# Nanobody variants against a cyanobacterial protein

The target was a putative restriction endonuclease domain-containing protein from Cyanophyceae.

Target sequence: MTALTSPQISLQDFLVCPETKPVSEYINGKIIQKPIPKGKHSRLQLKLCNRINAVTEDSQIAYALPELRCSFGDRSIVPDVAVFDWSRIPFEADGEVPDNFLLYPDWTIEILSPEQSPNRVTGNILYCLEHGCQLGWLIDPGDRSILIFQPNQQPQLLRENNQLIVLPNISLKLTVNEVFCWLKMMP

Starting nanobody, numbered sequentially rather than by an antibody scheme: QVQLQESGGGLVQAGGSLRLSCAASGRTSSIGLMGWYRQAPGKEREFVATILWHGFTDYADSVKGRFTISRDNAKNTVYLQMNSLKPEDTAVYYCAAQGGEIDLARLTDKDQFDYWGQGTQVTVSS

Modelled complex:
């Protein structure tokens, strides 16, 4: 049994469609819906944005945005946290943050949900690096590890008291243990 | 998990009309692709129509111009309006859905769909 030929929906077509709930990514002619975020995922996502922005915003070094659609090349992805050097943010003429980001982030952060294939999430990080992204994190809460991706280097699997790698212009010191300790919100 | 329940099947004379409905339940997530397939006795399940969440549709050649697929996203329900029915339309009609990953080059491929209903019988008499 052979499949019938079907019309293709282009990236441009995808971008003008209503969003699914939860949102979907466009990857090589496929539409992939993200899982509904749960408490641990939401906690890590918010805390990462808070910690990054606390040291980058006042000096206009960089900015971290949660659940931001980034569209570039032939993909539209929604990293859990997208971090941009301040100079790369395409501010509107009046200084407001734009609604549309048609560019890759400088640092992409993905928090693995139980429903997701690690290979698919890794593919999004690698695609970002191919286009100029300088740093990727894959946070695996189930394994209590963080996989660090940098251009033209082997990924590094970090655990426990290992120091995490951030963008060089960002003065933030974190260990893997500190990130996962954010999940404990009661003594 | 998505659960699909078809309704609206029955017996109709050739040239008549039926409207099938399929309600999806079990999750609050959007369902990106829904469709209808049919199976006559002794034959393989065959494509009838599909519809994407934004309204794009595709139809088997044998039903174009006679059948119309539509959906109500607020009710998570897909419909198949079947007009000018013929005896060869006699089959069990199955609702199908796919939400997690949709390959846009394979919108009519039955193997892409993870969720299936129990089926509803449509019988067209001469």
């Amino acid at each position: 049994m052979t499949a019938l030929t079907s019309p293709q929906i282009s990236l441009q077509d995808f971008l003008v469609c209503p969003e699914t709930k939860p949102v979907s990514e466009y990857i090589n002619g496929k539409i992939i819906q993200k899982p509904i975020p749960k408490g641990k995922h939401s906690r890590l996502q918010l805390k990462l944005c808070n910690r990054i922005n606390a040291v980058t915003e006042d000096s206009q070094i960089a900015y971290a945005l949660p659940e931001l659609r980034c569209s570039f090349g032939d993909r539209s992805i929604v990293p859990d946290v997208a971090v941009f050097d301040w100079s790369r943010i395409p501010f509107e003429a009046d200084g407001e943050v734009p609604d549309n980001f048609l560019l890759y982030p400088d640092w992409t952060i993905e928090i693995l949900s139980p429903e997701q294939s690690p290979n698919r999430v890794t593919g999004n990080i690698l695609y970002c690096l191919e286009h100029g992204c300088q740093l990727g994190w894959l946070i695996d809460p189930g394994d209590r590890s963080i996989l660090i991706f940098q251009p033209n280097q082997q990924p590094q699997l970090l655990r426990e008291n290992n120091q995490l790698i951030v963008l060089p212009n960002i003065s933030l010191k974190l260990t893997v243990n500190e990130v996962f300790c954010w999940l404990k919100m009661m003594p | 998990q998505v659960q699909l329940q078809e309704s609206g099947g029955g017996l109709v004379q050739a040239g008549g009309s039926l409207r099938l409905s399929c309600a999806a339940s079990g999750r609050t997530s959007s369902i990106g692709l829904m469709g209808w397939y049919r199976q006559a006795p002794g034959k393989e399940r065959e494509f009838v129509a599909t519809i994407l969440w934004h309204g794009f549709t595709d139809y088997a050649d044998s039903v174009k111009g006679r059948f119309t697929i539509s959906r109500d996203n607020a009710k998570n329900t897909v419909y198949l309006q079947m007009n000018s029915l013929k005896p060869e339309d006699t089959a069990v009609y199955y609702c199908a859905a796919q939400g997690g990953e949709i390959d846009l080059a394979r919108l009519t491929d039955k193997d892409q769909f993870d969720y299936w209903g129990q089926g509803t019988q449509v019988t067209v008499s001469s």

Every structure and binding outcome here came from computation, not from experiment.

## The three binding loops

Round 1 changed the binder's Ser29 to Phe in CDR1 and Ile102 to Val in CDR3. Ser29 had grazed target Lys21, Pro22, Gln33 and Ile36, while Ile102 had shared a backbone hydrogen bond with target Ile31. With these replacements, the predicted hold on the target was about unchanged, and the starting design remained the current lead. Phe29 made only glancing contacts, and binder Ser30 lost one bond to target Lys21. Val102 kept the backbone bond, which probably depended little on the side chain.

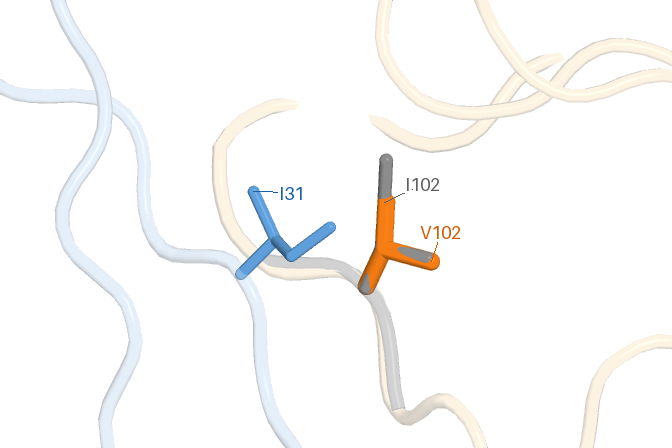
Binder Ile102 to Val beside target Ile31, with the old side chain gray, the new one orange and the target blue. Each close-up shows one of several predicted models, with close polar atoms joined by dashes; the text counts only contacts that most of the models share.

Round 2 changed binder Phe56 to Leu in CDR2 and Arg106 to His in CDR3. Phe56 had lacked a consistent target partner, and Arg106 had only brushed target Ser6. The pair was expected to weaken binding greatly and was dropped. No reliable bound arrangement emerged, a result those sparse contacts did not explain.

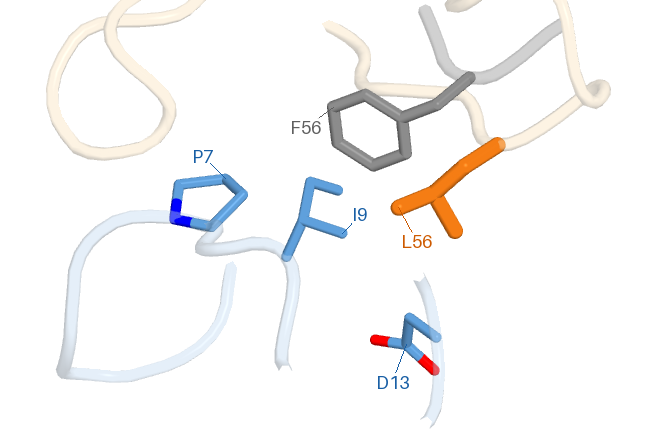
Binder Phe56 to Leu, with target Pro7, Ile9 and Asp13.

Round 3 changed binder Leu104 to Ile in CDR3. The leucine had rested against target Ile9, Gly29 and Ile31, with a backbone hydrogen bond to Gly29. The variant was predicted to fall far short of the current lead and could not be placed with confidence. Isoleucine is the same size as leucine but branches nearer the backbone, so this hydrophobic site probably selected for shape.

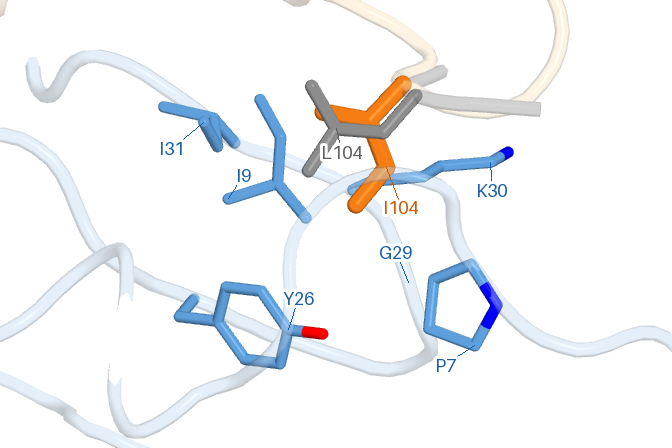
Binder Leu104 to Ile among target Ile9, Tyr26, Gly29 and Ile31.

Round 4 changed binder Ser29 to Tyr and His54 to Asn. Ser29 had only skimmed the target, while His54 in CDR2 had lain against target Cys17. The prediction was that binding stayed about the same, so neither replacement was kept. Tyr29 settled against target Pro22, Gln33 and Ile36, and Asn54 still met Cys17. Added contact thus brought no evident advantage.

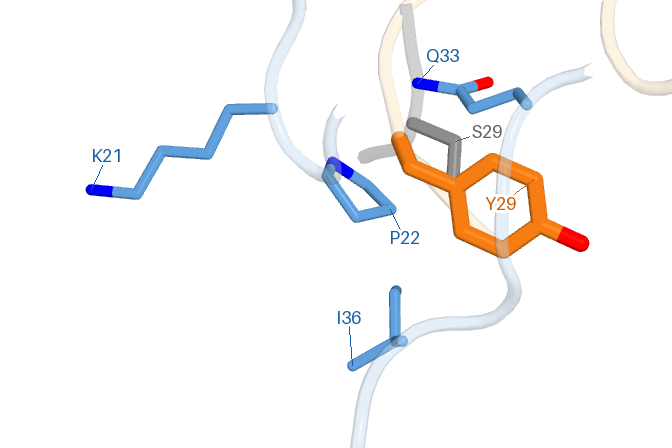
Binder Ser29 to Tyr, with target Lys21, Pro22, Gln33 and Ile36.

Round 5 changed binder Ser30 to Tyr and Asp103 to Trp. Ser30 had touched target Thr20 and hydrogen-bonded to the Lys21 backbone, and Asp103 had leaned on target Lys30. With both replacements, the modelled hold loosened sharply. No dependable pose was found. Either large ring might have crowded the interface, but their effects could not be separated.

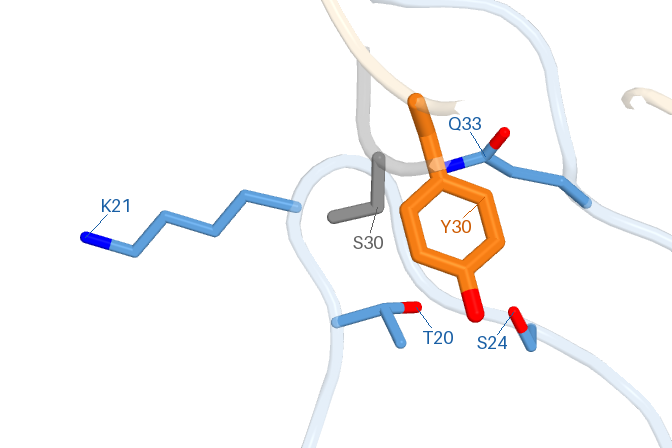
Binder Ser30 to Tyr near target Thr20, Lys21, Ser24 and Gln33.

Round 6 changed binder His54 to Val and Glu101 to Ile. His54 had contacted target Cys17, while Glu101 in CDR3 had touched target Ile32 and formed salt bridges with Lys30 and Arg120. These replacements were expected to weaken binding severely. The binder's placement became uncertain. Losing the negative charge between two positive partners was a plausible cause, although Val54 might have contributed.

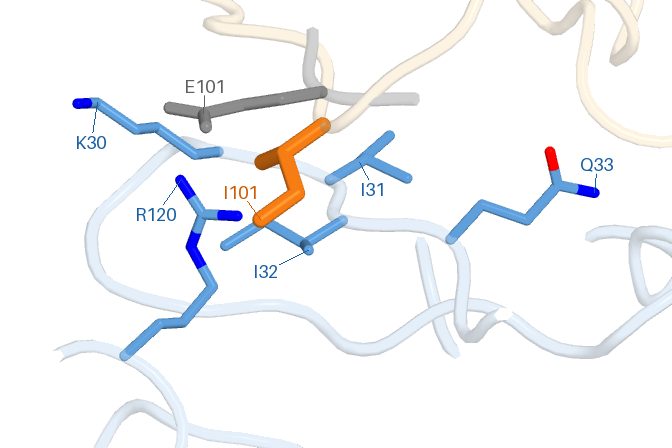
Binder Glu101 to Ile, laid onto the earlier design's pose, with target Lys30, Ile32 and Arg120.

## CDR1 and the neighbouring loops

Round 7 changed binder Gly32 to Leu, at a CDR1 position that had made no lasting target contact. The variant was predicted to outperform the current lead and took its place. Leu32 reached target Thr20 and Gln33, probably filling space that glycine had left empty. That apparently outweighed losing binder Ser30's contact with Thr20 and binder Gly100's backbone bond with Gln33.

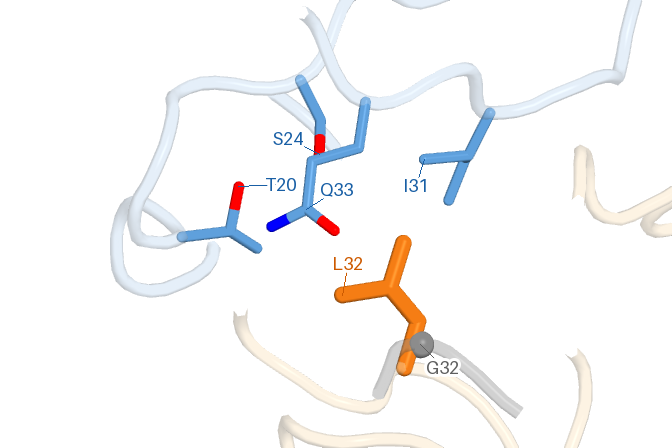
Binder Gly32 to Leu, with target Thr20, Ser24, Ile31 and Gln33.

Round 8 changed binder Ser30 to Leu and Leu104 to Ile. In the new lead, Ser30 had bonded to the target's Lys21 backbone. Leu104 had nestled among target Pro7, Ile9, Tyr26, Gly29 and Ile31, with backbone bonds to Gln8 and Gly29. The calculations suggested much weaker binding and gave no trustworthy complex. Ile104 alone had been costly in round 3, so the effect of Leu30 remained unknown.

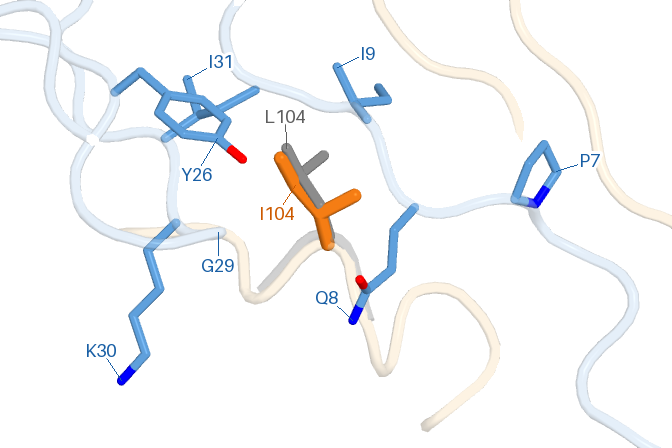
Binder Leu104 to Ile among target Pro7, Gln8, Ile9, Tyr26, Gly29 and Ile31.

Round 9 again changed binder Ser29 to Tyr and His54 to Asn, now alongside Leu32. Ser29 had brushed target Lys21, Pro22 and Gln33, and His54 had touched Cys17. With this pair, the predicted hold tightened greatly, and the variant became the current lead. Tyr29 merely grazed Lys21, and Asn54 stayed against Cys17. Elsewhere, binder Gly100 gained backbone hydrogen bonds to target Gln33, and binder Glu101 gained contact with target Ile32. The contrast with round 4 suggested that the benefit depended on Leu32, perhaps through better seating of CDR3.

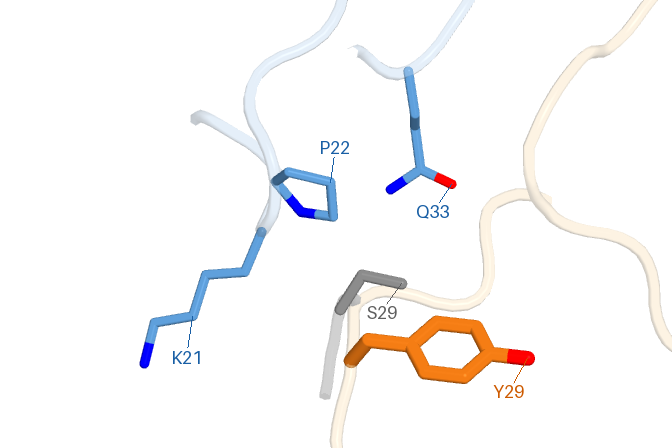
Binder Ser29 to Tyr beside target Lys21, Pro22 and Gln33.

Round 10 changed binder Ser30 to Tyr and Trp53 to Val. Ser30 had engaged target Thr20 and Lys21. Trp53 in CDR2 had covered target Phe14, Cys17, Thr20 and Ile31 and hydrogen-bonded to the Pro18 backbone. The variant was computed to underperform the current lead by a wide margin. Val53 retained only Thr20, while Tyr30 lost the Lys21 bonds and skimmed target Pro22 and the stretch from Gln33 to Ile36. Contacts gained elsewhere apparently could not make up for these two anchors.

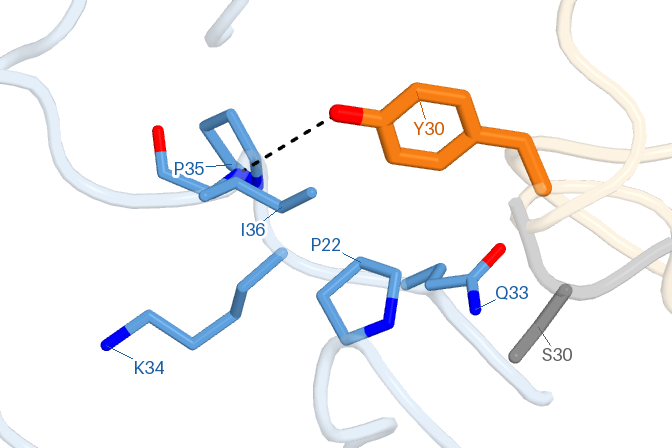
Binder Ser30 to Tyr, with the old binder laid onto the new pose, near target Pro22, Gln33, Lys34, Pro35 and Ile36.

## Along the target's strand from Lys30 to Gln33

Round 11 changed binder Glu101 to Ala. The glutamate had paired with target Lys30 and Arg120 and touched Ile32. This replacement was expected to weaken binding and was set aside. Ala101 kept the Ile32 contact, but both salt bridges vanished, as did binder Gly100's bonds to target Gln33. Together with round 6, this suggested that a negative charge helped secure CDR3 along the strand.

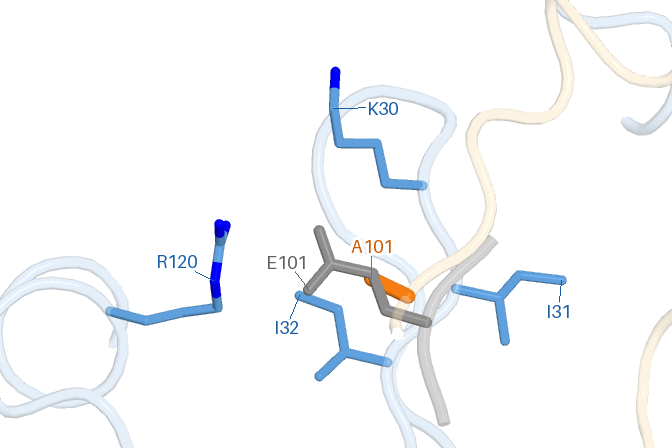
Binder Glu101 to Ala, with target Lys30, Ile31, Ile32 and Arg120.

Round 12 changed binder Leu32 to Tyr, where leucine had rested against target Thr20 and Gln33. The prediction was for much weaker binding. Tyr32 kept both contacts and added hydrogen bonds to target Ser24 and Gln33, while binder Gly100 lost one bond to Gln33. The rigid ring may have fitted poorly in a space that suited leucine, and new hydrogen bonds need not repay the cost of removing polar groups from water.

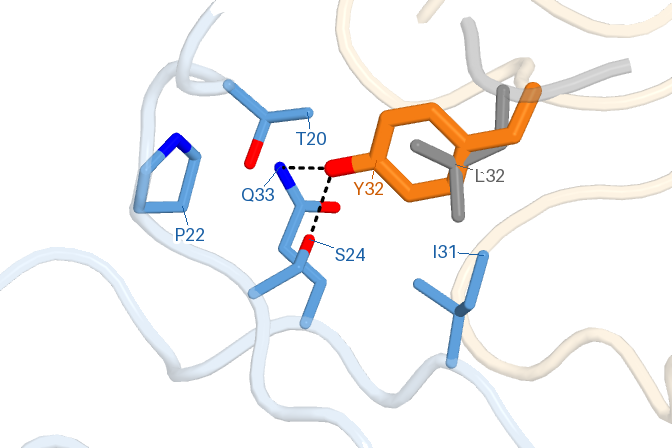
Binder Leu32 to Tyr among target Thr20, Pro22, Ser24, Ile31 and Gln33.

## The target's N-terminal loop and nearby strands

Round 13 changed binder Tyr29 to Phe and Asp58 to Asn. Tyr29 had grazed target Lys21, and Asp58 in CDR2 had touched target Pro7. With these replacements, the modelled hold tightened, and both entered the current lead. Phe29 lay against target Pro22 and Ile36, and Asn58 hydrogen-bonded to target Gln8. Binder Trp53, Phe56 and Leu104 gained contacts with target Pro18, Gln8 and Pro7, respectively, although binder Leu32 left Thr20. The nonpolar ring contacts, the amide's new bond or both might have been responsible.

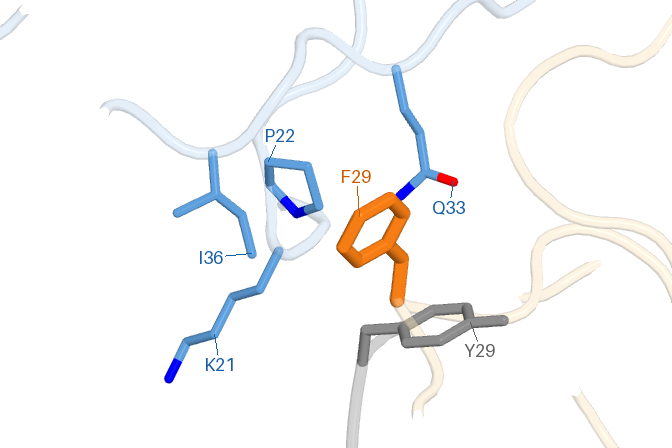
Binder Tyr29 to Phe, with target Lys21, Pro22, Gln33 and Ile36.

Round 14 changed binder Gly99 to Ala and Leu107 to Tyr, both in CDR3. Gly99 had brushed target Gln33, and Leu107 had leaned on target Gln8. The variant was predicted to underperform the current lead. Ala99 still only brushed Gln33, while Tyr107 met target Ser6 instead of Gln8. Binder Asn58 and Leu104 lost their bonds to Gln8, and Leu104 also left Pro7. A disturbed fit along this target loop was the likely cause, though neither replacement was tested alone.

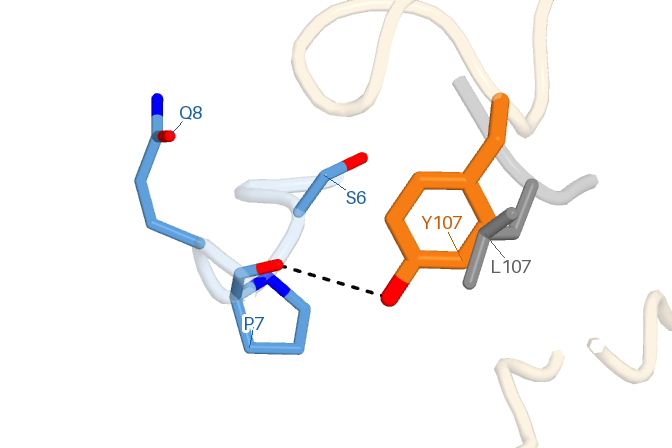
Binder Leu107 to Tyr beside target Ser6, Pro7 and Gln8.

Round 15 changed binder Leu104 to Tyr. The leucine had sat among target Pro7, Ile9, Tyr26, Gly29 and Ile31, its backbone bonded to Gln8 and Gly29. The calculations pointed to far weaker binding and yielded no convincing bound structure. As with isoleucine, the site apparently could not accommodate a different shape.

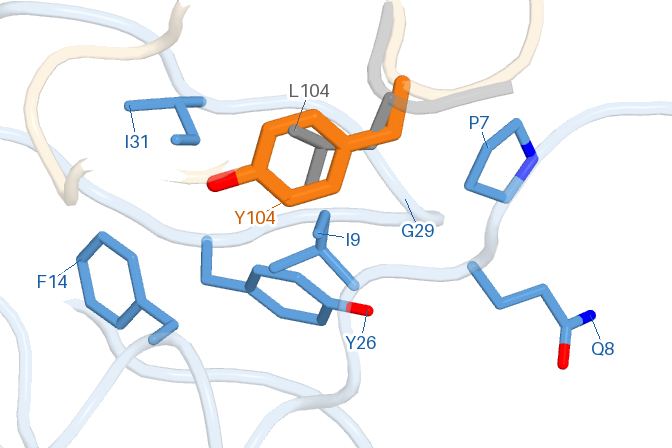
Binder Leu104 to Tyr among target Pro7, Ile9, Phe14, Tyr26 and Ile31.

Round 16 changed binder Gly100 to Tyr and Asp103 to Arg. Gly100 had bonded through its backbone to target Gln33, and Asp103 had contacted target Lys30. With this pair, the predicted hold loosened greatly. Tyr100 kept only the backbone-to-backbone bond, and Arg103 put a positive charge close to that of Lys30. Repulsion, added bulk at position 100 or both could have explained the decline.

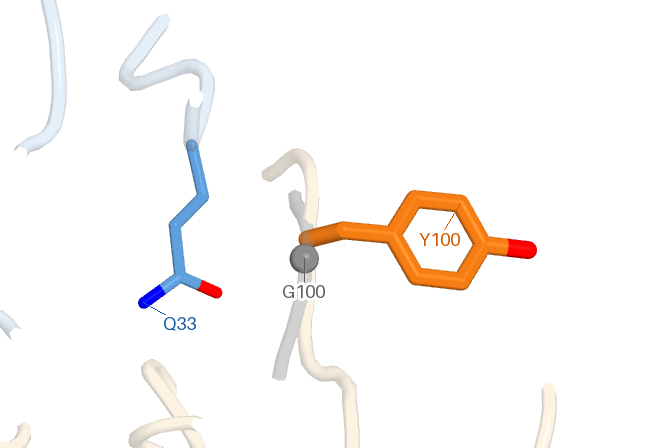
Binder Gly100 to Tyr beside target Gln33.

## The interface as a whole

The round 13 variant ranked highest overall, far above the start in predicted binding, and its interface was modelled with confidence. It carried Ser29 to Phe, Gly32 to Leu, His54 to Asn and Asp58 to Asn.

Final sequence: QVQLQESGGGLVQAGGSLRLSCAASGRTFSILLMGWYRQAPGKEREFVATILWNGFTNYADSVKGRFTISRDNAKNTVYLQMNSLKPEDTAVYYCAAQGGEIDLARLTDKDQFDYWGQGTQVTVSS

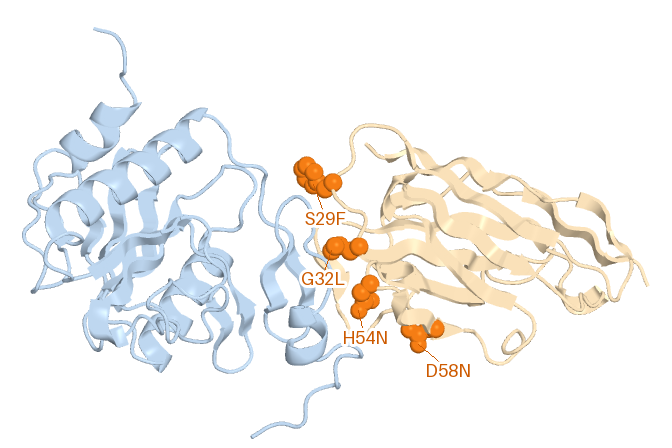
The whole final complex, with the target pale blue, the binder pale orange and the side chains that differ from the start as orange spheres.

The predictions favored a binder whose CDR3 backbone, at positions 100, 102 and 104, hydrogen-bonded to target Gln33, Ile31, Gly29 and Gln8. Single replacements supported three side chains: leucine at 104 for the hydrophobic site around target Ile9 and Ile31, acidic glutamate at 101 for target Lys30 and Arg120, and a medium-sized nonpolar leucine at 32 against target Gln33.

Paired replacements gave less certain support to a small, polar Ser30 and a broad, aromatic Trp53 on the binder, to its combination of Phe29, Asn54 and Asn58, and to keeping Phe56, Gly100, Asp103 and Leu107. The predictions disfavored reshaping binder Leu104, removing the charge at 101 or placing tyrosine at 32. More tentatively, they argued against bulk at 30 or 100, a small residue at 53, and a positive charge facing target Lys30.